# Editing a minibinder against an HPr family protein

The target is an HPr family phosphocarrier protein from a Lachnospiraceae bacterium.

Target sequence: MLKKTVTIGMANGLDANEIAVLVQKSCKYSASVHLQIGTKKVNAKSIMGMLNICEAKGTEITLICDGSDEEKALNDIAAYIESGK

The site is mostly helical. One part runs from target Leu14 to Cys27 and includes Asn17, Ala20 and Val23. The other runs from Asn43 to Cys54, where loop residue Ser46 leads into a helix bearing Ile47, Met48 and Leu51.

The starting binder has 92 residues: GRDLIALAVLVDNKLKLFVYNKKKDEIYFLKKLKSLAKRLGSKYFKPAILSDEVESVFRELIKELKESGKEIVSKTVTIDGKEYWFIAEWVN

Backbone model:
Amino acid sequence: MLKKTVTIGMANGLDANEIAVLVQKSCKYSASVHLQIGTKKVNAKSIMGMLNICEAKGTEITLICDGSDEEKALNDIAAYIESGK
Amino acid sequence: GRDLIALAVLVDNKLKLFVYNKKKDEIYFLKKLKSLAKRLGSKYFKPAILSDEVESVFRELIKELKESGKEIVSKTVTIDGKEYWFIAEWVN
């Protein structure tokens, strides 16, 4: 299991389209992927769970990856959250 | 039991949301399910056209969800040279 605190760098924050891309990226990995935001922990592979999130650029969140490809998942997803790319 | 499957497709970084009603065997725009739309907010409530090609992929994913015991299934399909990403998920 790997955890990393990341700062949202996307111009629009985690809006619907950015969330959809994040879910798409998360679904490519066998590792579980979760975002922790305050006390809430959300499955990043769930479009339903993720669309309830509304976080602005500059917000810190914790990315949690656990599985065989957890390092690849963490690196790819953290880079996306931090830059929107 | 669970009667609803959330459906989404992403193409050209634009998200379109639908829902499948198992009892009626029908796919609707999200807004036809008021309780779900309330949870997701009005910004996801834009109408979208459900093409035959997109519906066919959704029905493949619905079948996979029903038969596999999984909670979430997704796949990428190329349609007319564009990459479409699809996801289907049971509504809890």

All structures and outcomes here are computed, and statements about binding describe modelled interface quality, untested by experiment. Each mutant is made from, and compared with, the best binder so far, called the reference.

## K16Q

What happens when binder Lys16, in strand 2, becomes glutamine?

Result: The edit is predicted to impair binding and is dropped. It removes a positive charge, but neither side chain holds a lasting contact with the target, so the contacts do not explain the loss.

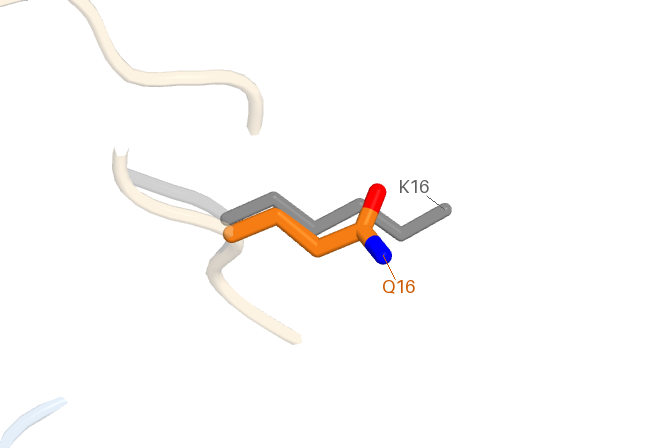
K16Q, with the old side chain gray and the new one orange; target residues, blue in other close-ups, are too distant to draw. Each close-up shows one of several predicted models, with close polar atoms joined by dashes; the discussion ignores those that don't recur across predictions.

## N13G and W85F

How does the binder fare with glycine for loop residue Asn13 and phenylalanine for Trp85 in strand 5?

Result: The pair is predicted to be neutral, and the reference stays. Gly13 only grazes target Asn17, losing a backbone hydrogen bond. Phe85 covers target Val23, Gln24 and Cys27 as tryptophan does, suggesting that a smaller aromatic ring can serve. Binder Leu33 also gains contact with target Met48 and Leu51.

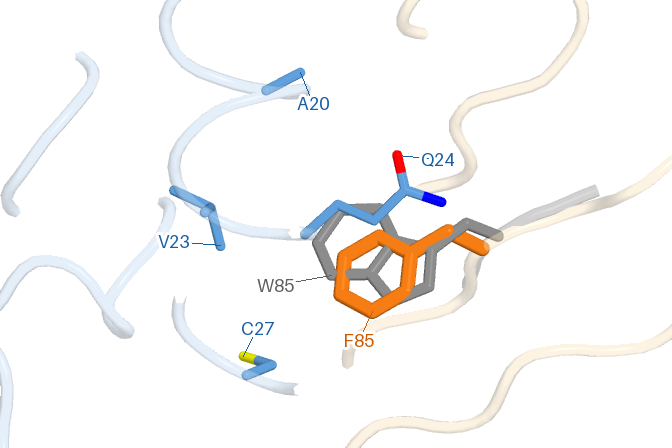
W85F beside target Ala20, Val23, Gln24 and Cys27.

## L40A

What follows from replacing binder loop residue Leu40 with alanine?

Result: The predicted effect is negative, so leucine stays. Leu40 rests against target Met48, whereas alanine has no stable partner. Its methyl group is probably too short to preserve this hydrophobic contact.

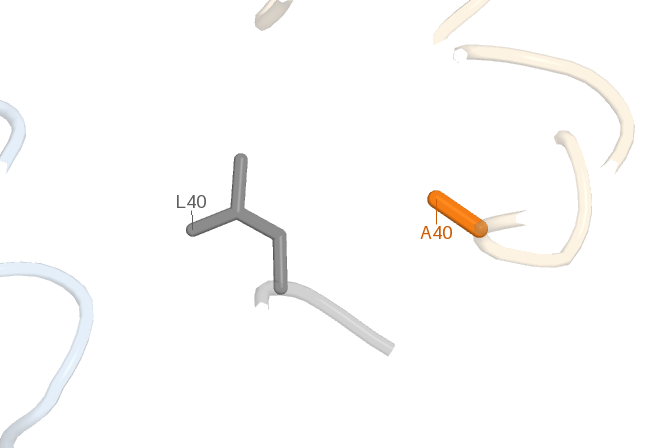
L40A, with the old binder laid onto the new pose and no target residue near enough to draw.

## E89N

What does asparagine do in place of binder Glu89, in strand 5?

Result: It is predicted to diminish binding greatly and is discarded. Glu89 hydrogen-bonds to target Ser46 and the backbone of Ile47 and Met48. Asn89 keeps the Ser46 and Met48 bonds but merely lies against Ile47. Binder Leu40 and Tyr44 gain contacts with target Ala16 and Asn17, respectively. Backbone NH groups at the start of a helix suit a carboxylate, so the shorter, uncharged amide is probably a poorer cap.

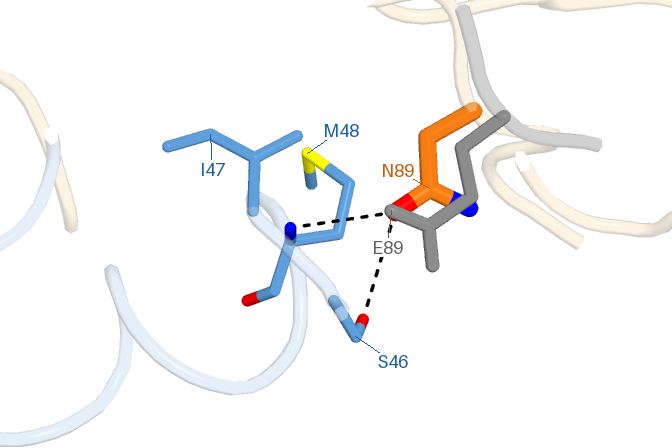
E89N with target Ser46, Ile47 and Met48.

## K14L and I72E

What if binder Lys14 in strand 2 becomes leucine and Ile72 in strand 4 becomes glutamate?

Result: The mutant is far less likely to bind, by the model, and is set aside. In the reference, Lys14 brushes target Asn17 and Ile72 sits against target Lys45 and Ser46. The mutant cannot be placed reliably. A new carboxylate near the site that binder Glu89 occupies may be unfavorable, but either edit could be responsible.

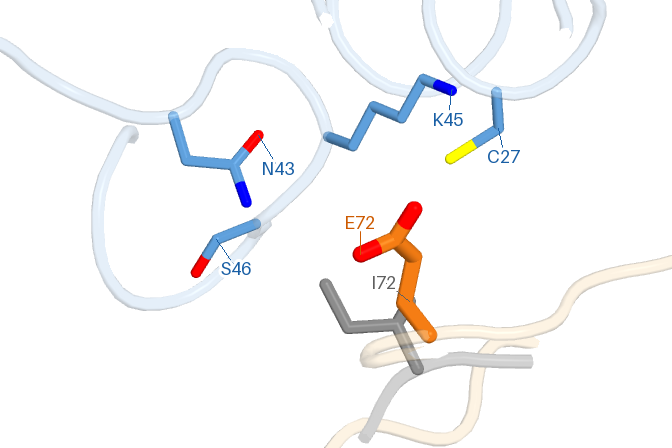
I72E with target Cys27, Asn43, Lys45 and Ser46.

## I72N

How does asparagine alone compare with isoleucine at binder position 72?

Result: The edit is predicted to be neutral and is not carried forward. Packing against target Lys45 and Ser46 gives way to a hydrogen bond with the Lys45 backbone, while binder Trp85 loses touch with target Cys27. The polar contact may offset the lost packing.

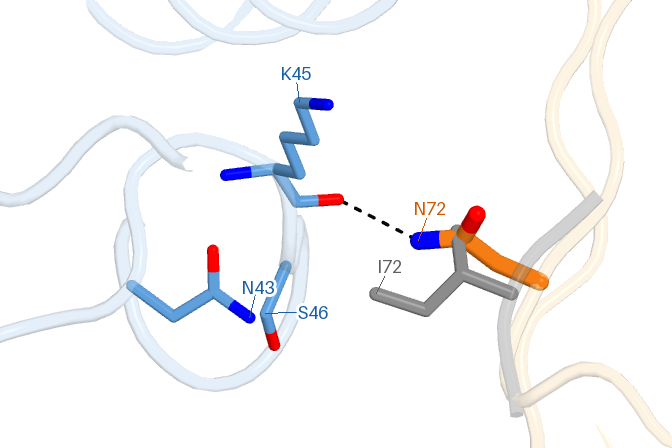
I72N near target Asn43, Lys45 and Ser46.

## L15N

What is the effect of asparagine in place of binder Leu15, in strand 2?

Result: The predicted effect is strongly negative, and leucine remains. Leu15 makes a backbone hydrogen bond to target Asn17 and nestles against Ala20 and Leu51. Asn15 bonds to Asn17 and meets Ala20 but loses Leu51. Binder Ala6, Leu10 and Asn13 also lose contacts, although binder Leu33 gains target Ile47 and Leu51. A polar amide appears to unsettle this hydrophobic patch.

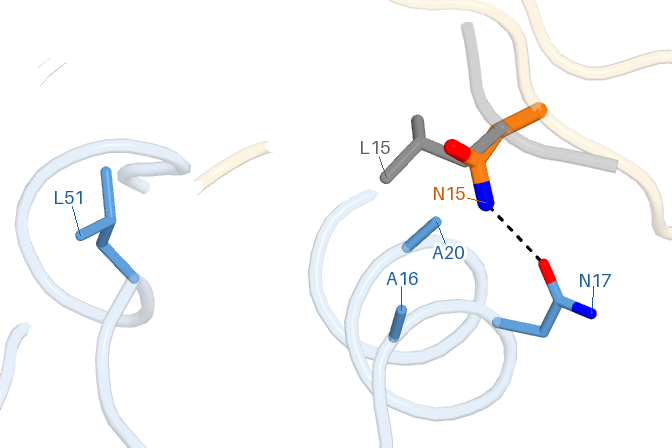
L15N among target Ala16, Asn17, Ala20 and Leu51.

## I87L and E89D

What happens in binder strand 5 when Ile87 becomes leucine and Glu89 becomes aspartate?

Result: The pair is predicted to impair binding severely and is dropped. The pose shifts. Ile87 rests on target Ile47, but Leu87 only skims it and Val23. Asp89 bonds to target Ser46 and the Ile47 backbone while losing Met48. The charge is unchanged, so reach may matter, though the edits' effects cannot be separated.

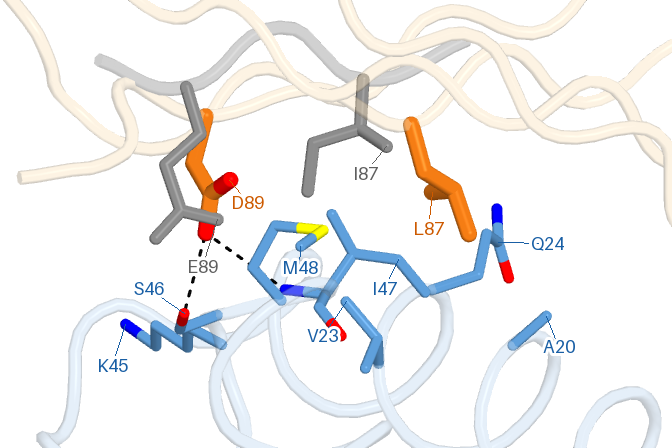
I87L and E89D with target residues including Val23, Ser46, Ile47 and Met48.

## L10E and E89L

How does the binder respond to glutamate at position 10, in strand 1, and leucine at 89?

Result: This combination is predicted to be highly deleterious, leaving the reference unchanged. No dependable bound arrangement emerges. Leu10 normally contacts target Ala20 and Val21, a nonpolar surface ill suited to charge, and a leucine side chain cannot supply Glu89's hydrogen bonds. Both changes may contribute.

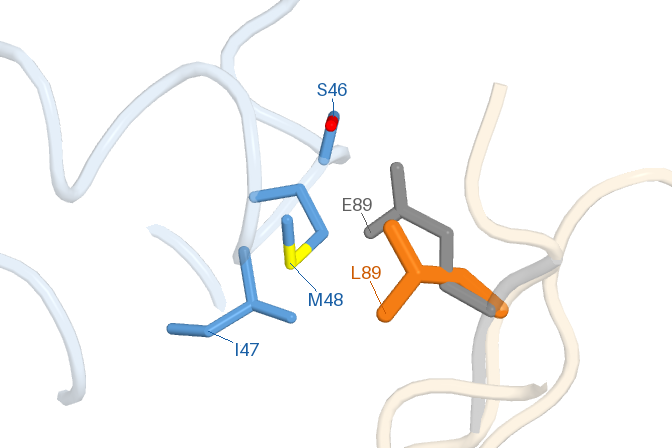
E89L, with the mutant laid onto the earlier design's pose, beside target Ser46, Ile47 and Met48.

## A6Y and W85N

What comes of tyrosine for binder Ala6, in strand 1, together with asparagine for Trp85?

Result: The edits are predicted to diminish binding sharply, and neither is kept. Tyr6 still meets target Met48, but Asn85 retains only target Gln24, losing Val23 and Cys27. The binder shifts, its Lys34 forming a salt bridge with target Asp15 and its Ile87 reaching target Val23 and Gln24. Lost aromatic coverage at 85, added bulk at 6, or both may outweigh these gains.

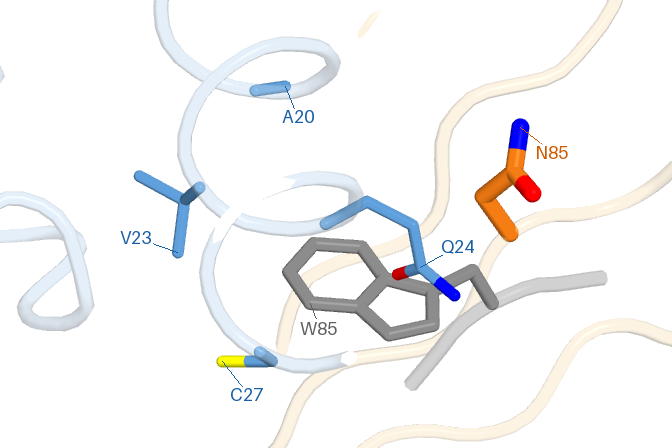
W85N facing target Ala20, Val23, Gln24 and Cys27.

## N13G and L33P

What if binder Asn13 becomes glycine while Leu33, in helix 1, becomes proline?

Result: The pair is predicted to improve binding, and this mutant becomes the reference. Gly13 again gives up the backbone bond to target Asn17. Leu33 has no persistent contact in the starting binder, whereas Pro33 fits against target Ala16 and Leu51. Its compact nonpolar ring plausibly suits that surface, but L33P is not tested alone, so the gain belongs to the pair.

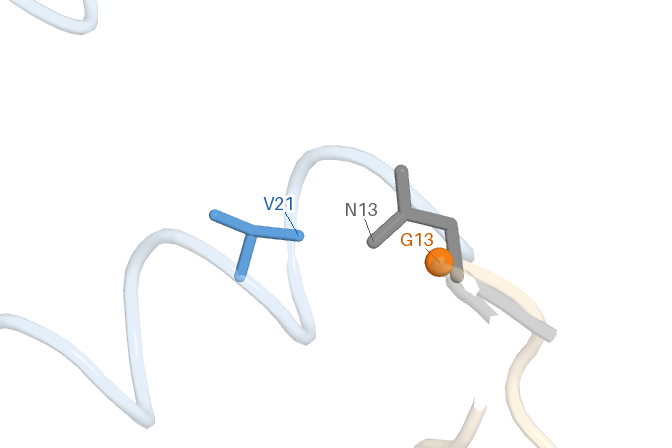
N13G near target Val21.

## L15N and I72S

How does the binder fare with asparagine at 15 in strand 2 and serine at 72 in strand 4?

Result: By the model, it is much less likely to bind, and both edits are dropped. Asn15 bonds to target Asn17 and touches Ala20 but lacks leucine's contact with Ala16. Ser72 loses hold of target Lys45 and Ser46. Given its earlier effect alone, L15N could account for much of the loss.

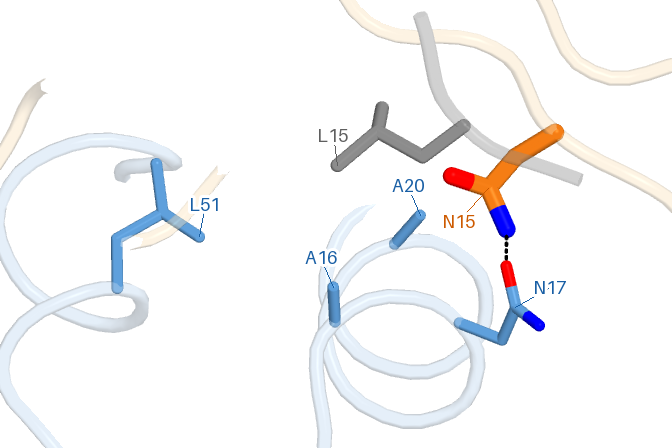
L15N with target Ala16, Asn17, Ala20 and Leu51.

## K22V

What does valine do in place of binder loop residue Lys22?

Result: Predicted binding is essentially unchanged, and the reference stands. Neither residue engages the target steadily, which may explain why trading a charged side chain for a nonpolar one matters little.

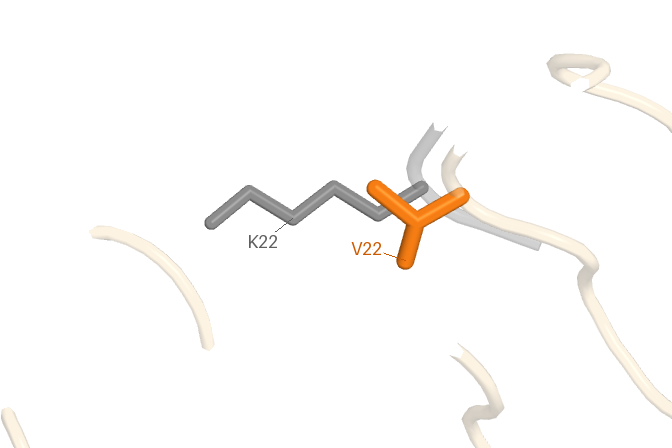
K22V, with no target residue close enough to draw.

## L30V

What happens when binder Leu30, in strand 3, becomes valine?

Result: The edit is predicted to boost binding and joins N13G and L33P in the reference. Neither side chain has a lasting target contact. Elsewhere, binder Ala37 gains a backbone hydrogen bond to target Asn52, and binder Leu17 eases away from target Leu51. Beta-branched valine suits strands and may adjust how helix 1 sits, so the benefit is probably indirect.

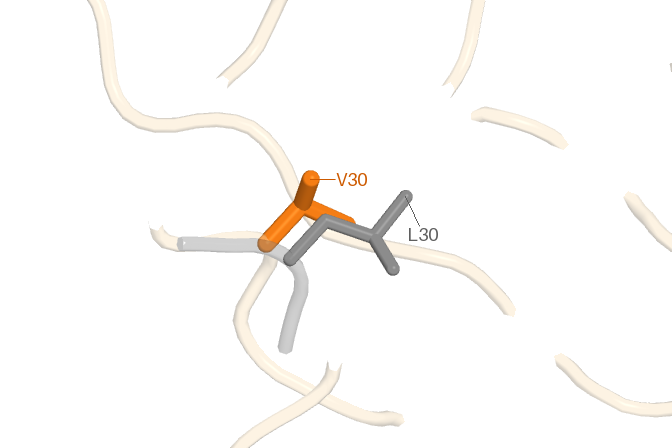
L30V, with no target residue within drawing range.

## L17R and E89V

What is the effect of arginine for binder Leu17, in strand 2, plus valine for Glu89?

Result: The predicted effect is strongly negative, and neither edit is retained. The model finds no trustworthy placement. Valine cannot reproduce glutamate's hydrogen bonds to target Ser46, Ile47 and Met48, while arginine puts a long, charged chain where leucine lightly touches target Leu51. Either could disrupt the interface.

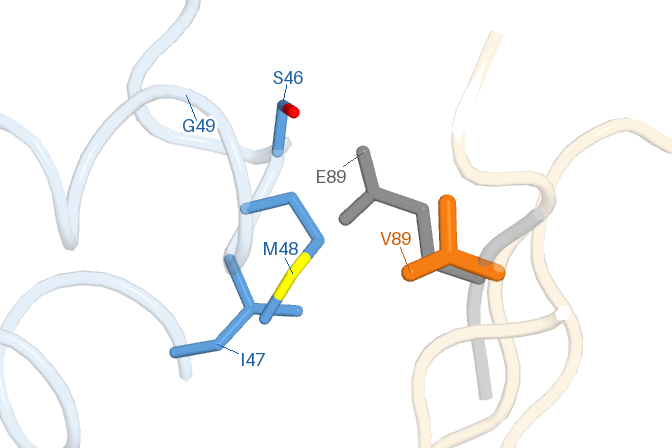
E89V beside target Ser46, Ile47, Met48 and Gly49.

## D3N

How does asparagine compare with aspartate at binder loop position 3?

Result: The swap is predicted to be neutral, and Asp3 stays. Neither residue has a regular partner on the target, so this negative charge seems to contribute little.

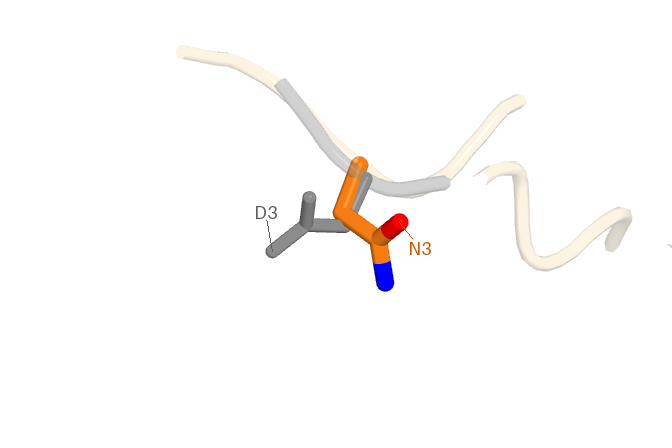
D3N, with no target residue near enough to show.

## K14R

What follows when binder Lys14, in strand 2, becomes arginine?

Result: The mutant is about as likely to bind as the reference, by the model, and is not adopted. Both residues are positive and make only glancing contact with target Asn17, consistent with a peripheral role.

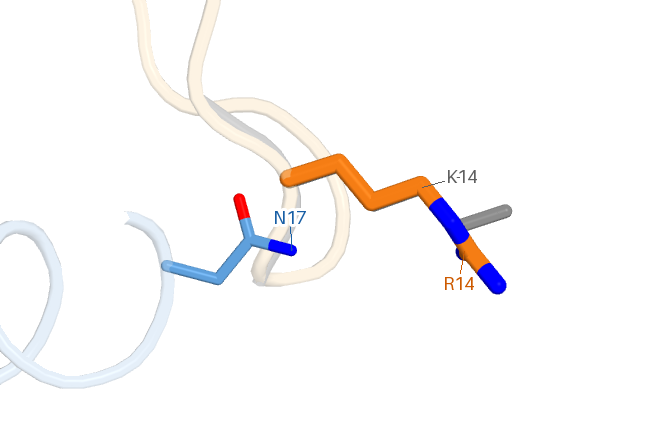
K14R next to target Asn17.

## K34V and W85F

What if binder Lys34, in helix 1, becomes valine and Trp85 becomes phenylalanine?

Result: The pair is predicted to be deleterious and is discarded. Lys34 hydrogen-bonds to the backbone of target Leu14 and Ile53 and leans on Leu51; valine keeps none of this. Binder Ala37 loses its bond to target Asn52, though binder Leu17 regains target Leu51. Phe85 preserves tryptophan's contacts and is part of an earlier neutral pair, making K34V the likelier cause, though it is not isolated.

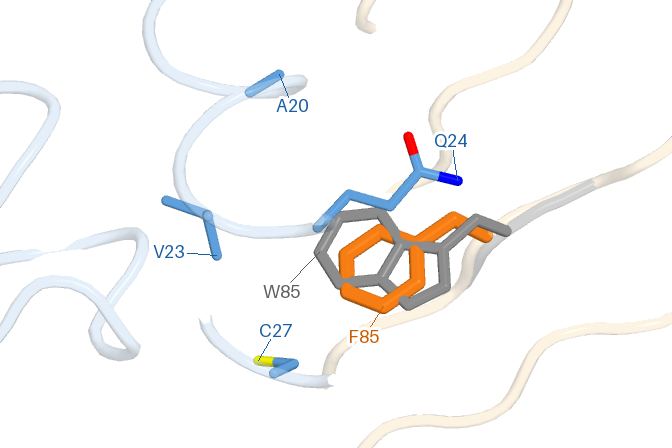
W85F with target Ala20, Val23, Gln24 and Cys27.

## A37W and E89S

How does the binder respond to tryptophan for Ala37, in helix 1, and serine for Glu89?

Result: The edits are predicted to impair binding greatly, so the reference holds. The mutant's position on the target is uncertain. Ala37 sits against target Leu51 and Asn52, where tryptophan may not fit, and serine probably lacks the reach and charge to replace Glu89. Their separate effects are unknown.

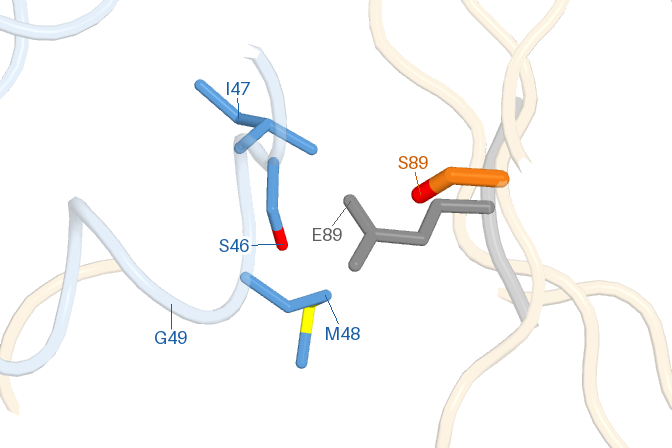
E89S near target Ser46, Ile47, Met48 and Gly49.

## The final design: N13G, L30V and L33P

The best design overall carries these three edits and is predicted to bind far better than the starting binder, with a confidently modelled interface.

Final sequence: GRDLIALAVLVDGKLKLFVYNKKKDEIYFVKKPKSLAKRLGSKYFKPAILSDEVESVFRELIKELKESGKEIVSKTVTIDGKEYWFIAEWVN

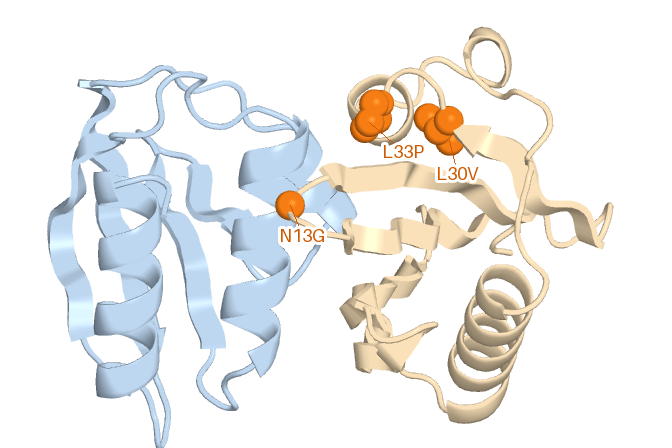
The whole final complex, with the target pale blue, the binder pale orange and side chains that differ from the start as orange spheres.

## What this target wants from a binder

The predictions favor glutamate at binder position 89, bonding to target Ser46 and the backbone of Ile47 and Met48. Every mutant lacking it fares far worse, although only E89N isolates the position. They also favor hydrophobic leucine at binder position 15, beside target Ala16 and Ala20, and an aromatic ring at binder 85, across target Val23, Gln24 and Cys27. Binder Ala6, Leu10, Leu36, Ile87 and Val91 supply further nonpolar packing.

In binder helix 1, the favored arrangement has Pro33 (introduced with loop Gly13), Lys34 reaching the target backbone, and a small Ala37. Val30 appears to help indirectly. In the starting binder, position 72 accepts isoleucine or asparagine.

The predictions argue against asparagine at binder 15, replacing Glu89, trimming Leu40 to alanine and changing Lys16 to glutamine. With less certainty, because the edits come in pairs, they also disfavor charge at binder 10, 17 or 72, bulk at 6 or 37, and loss of the ring at 85.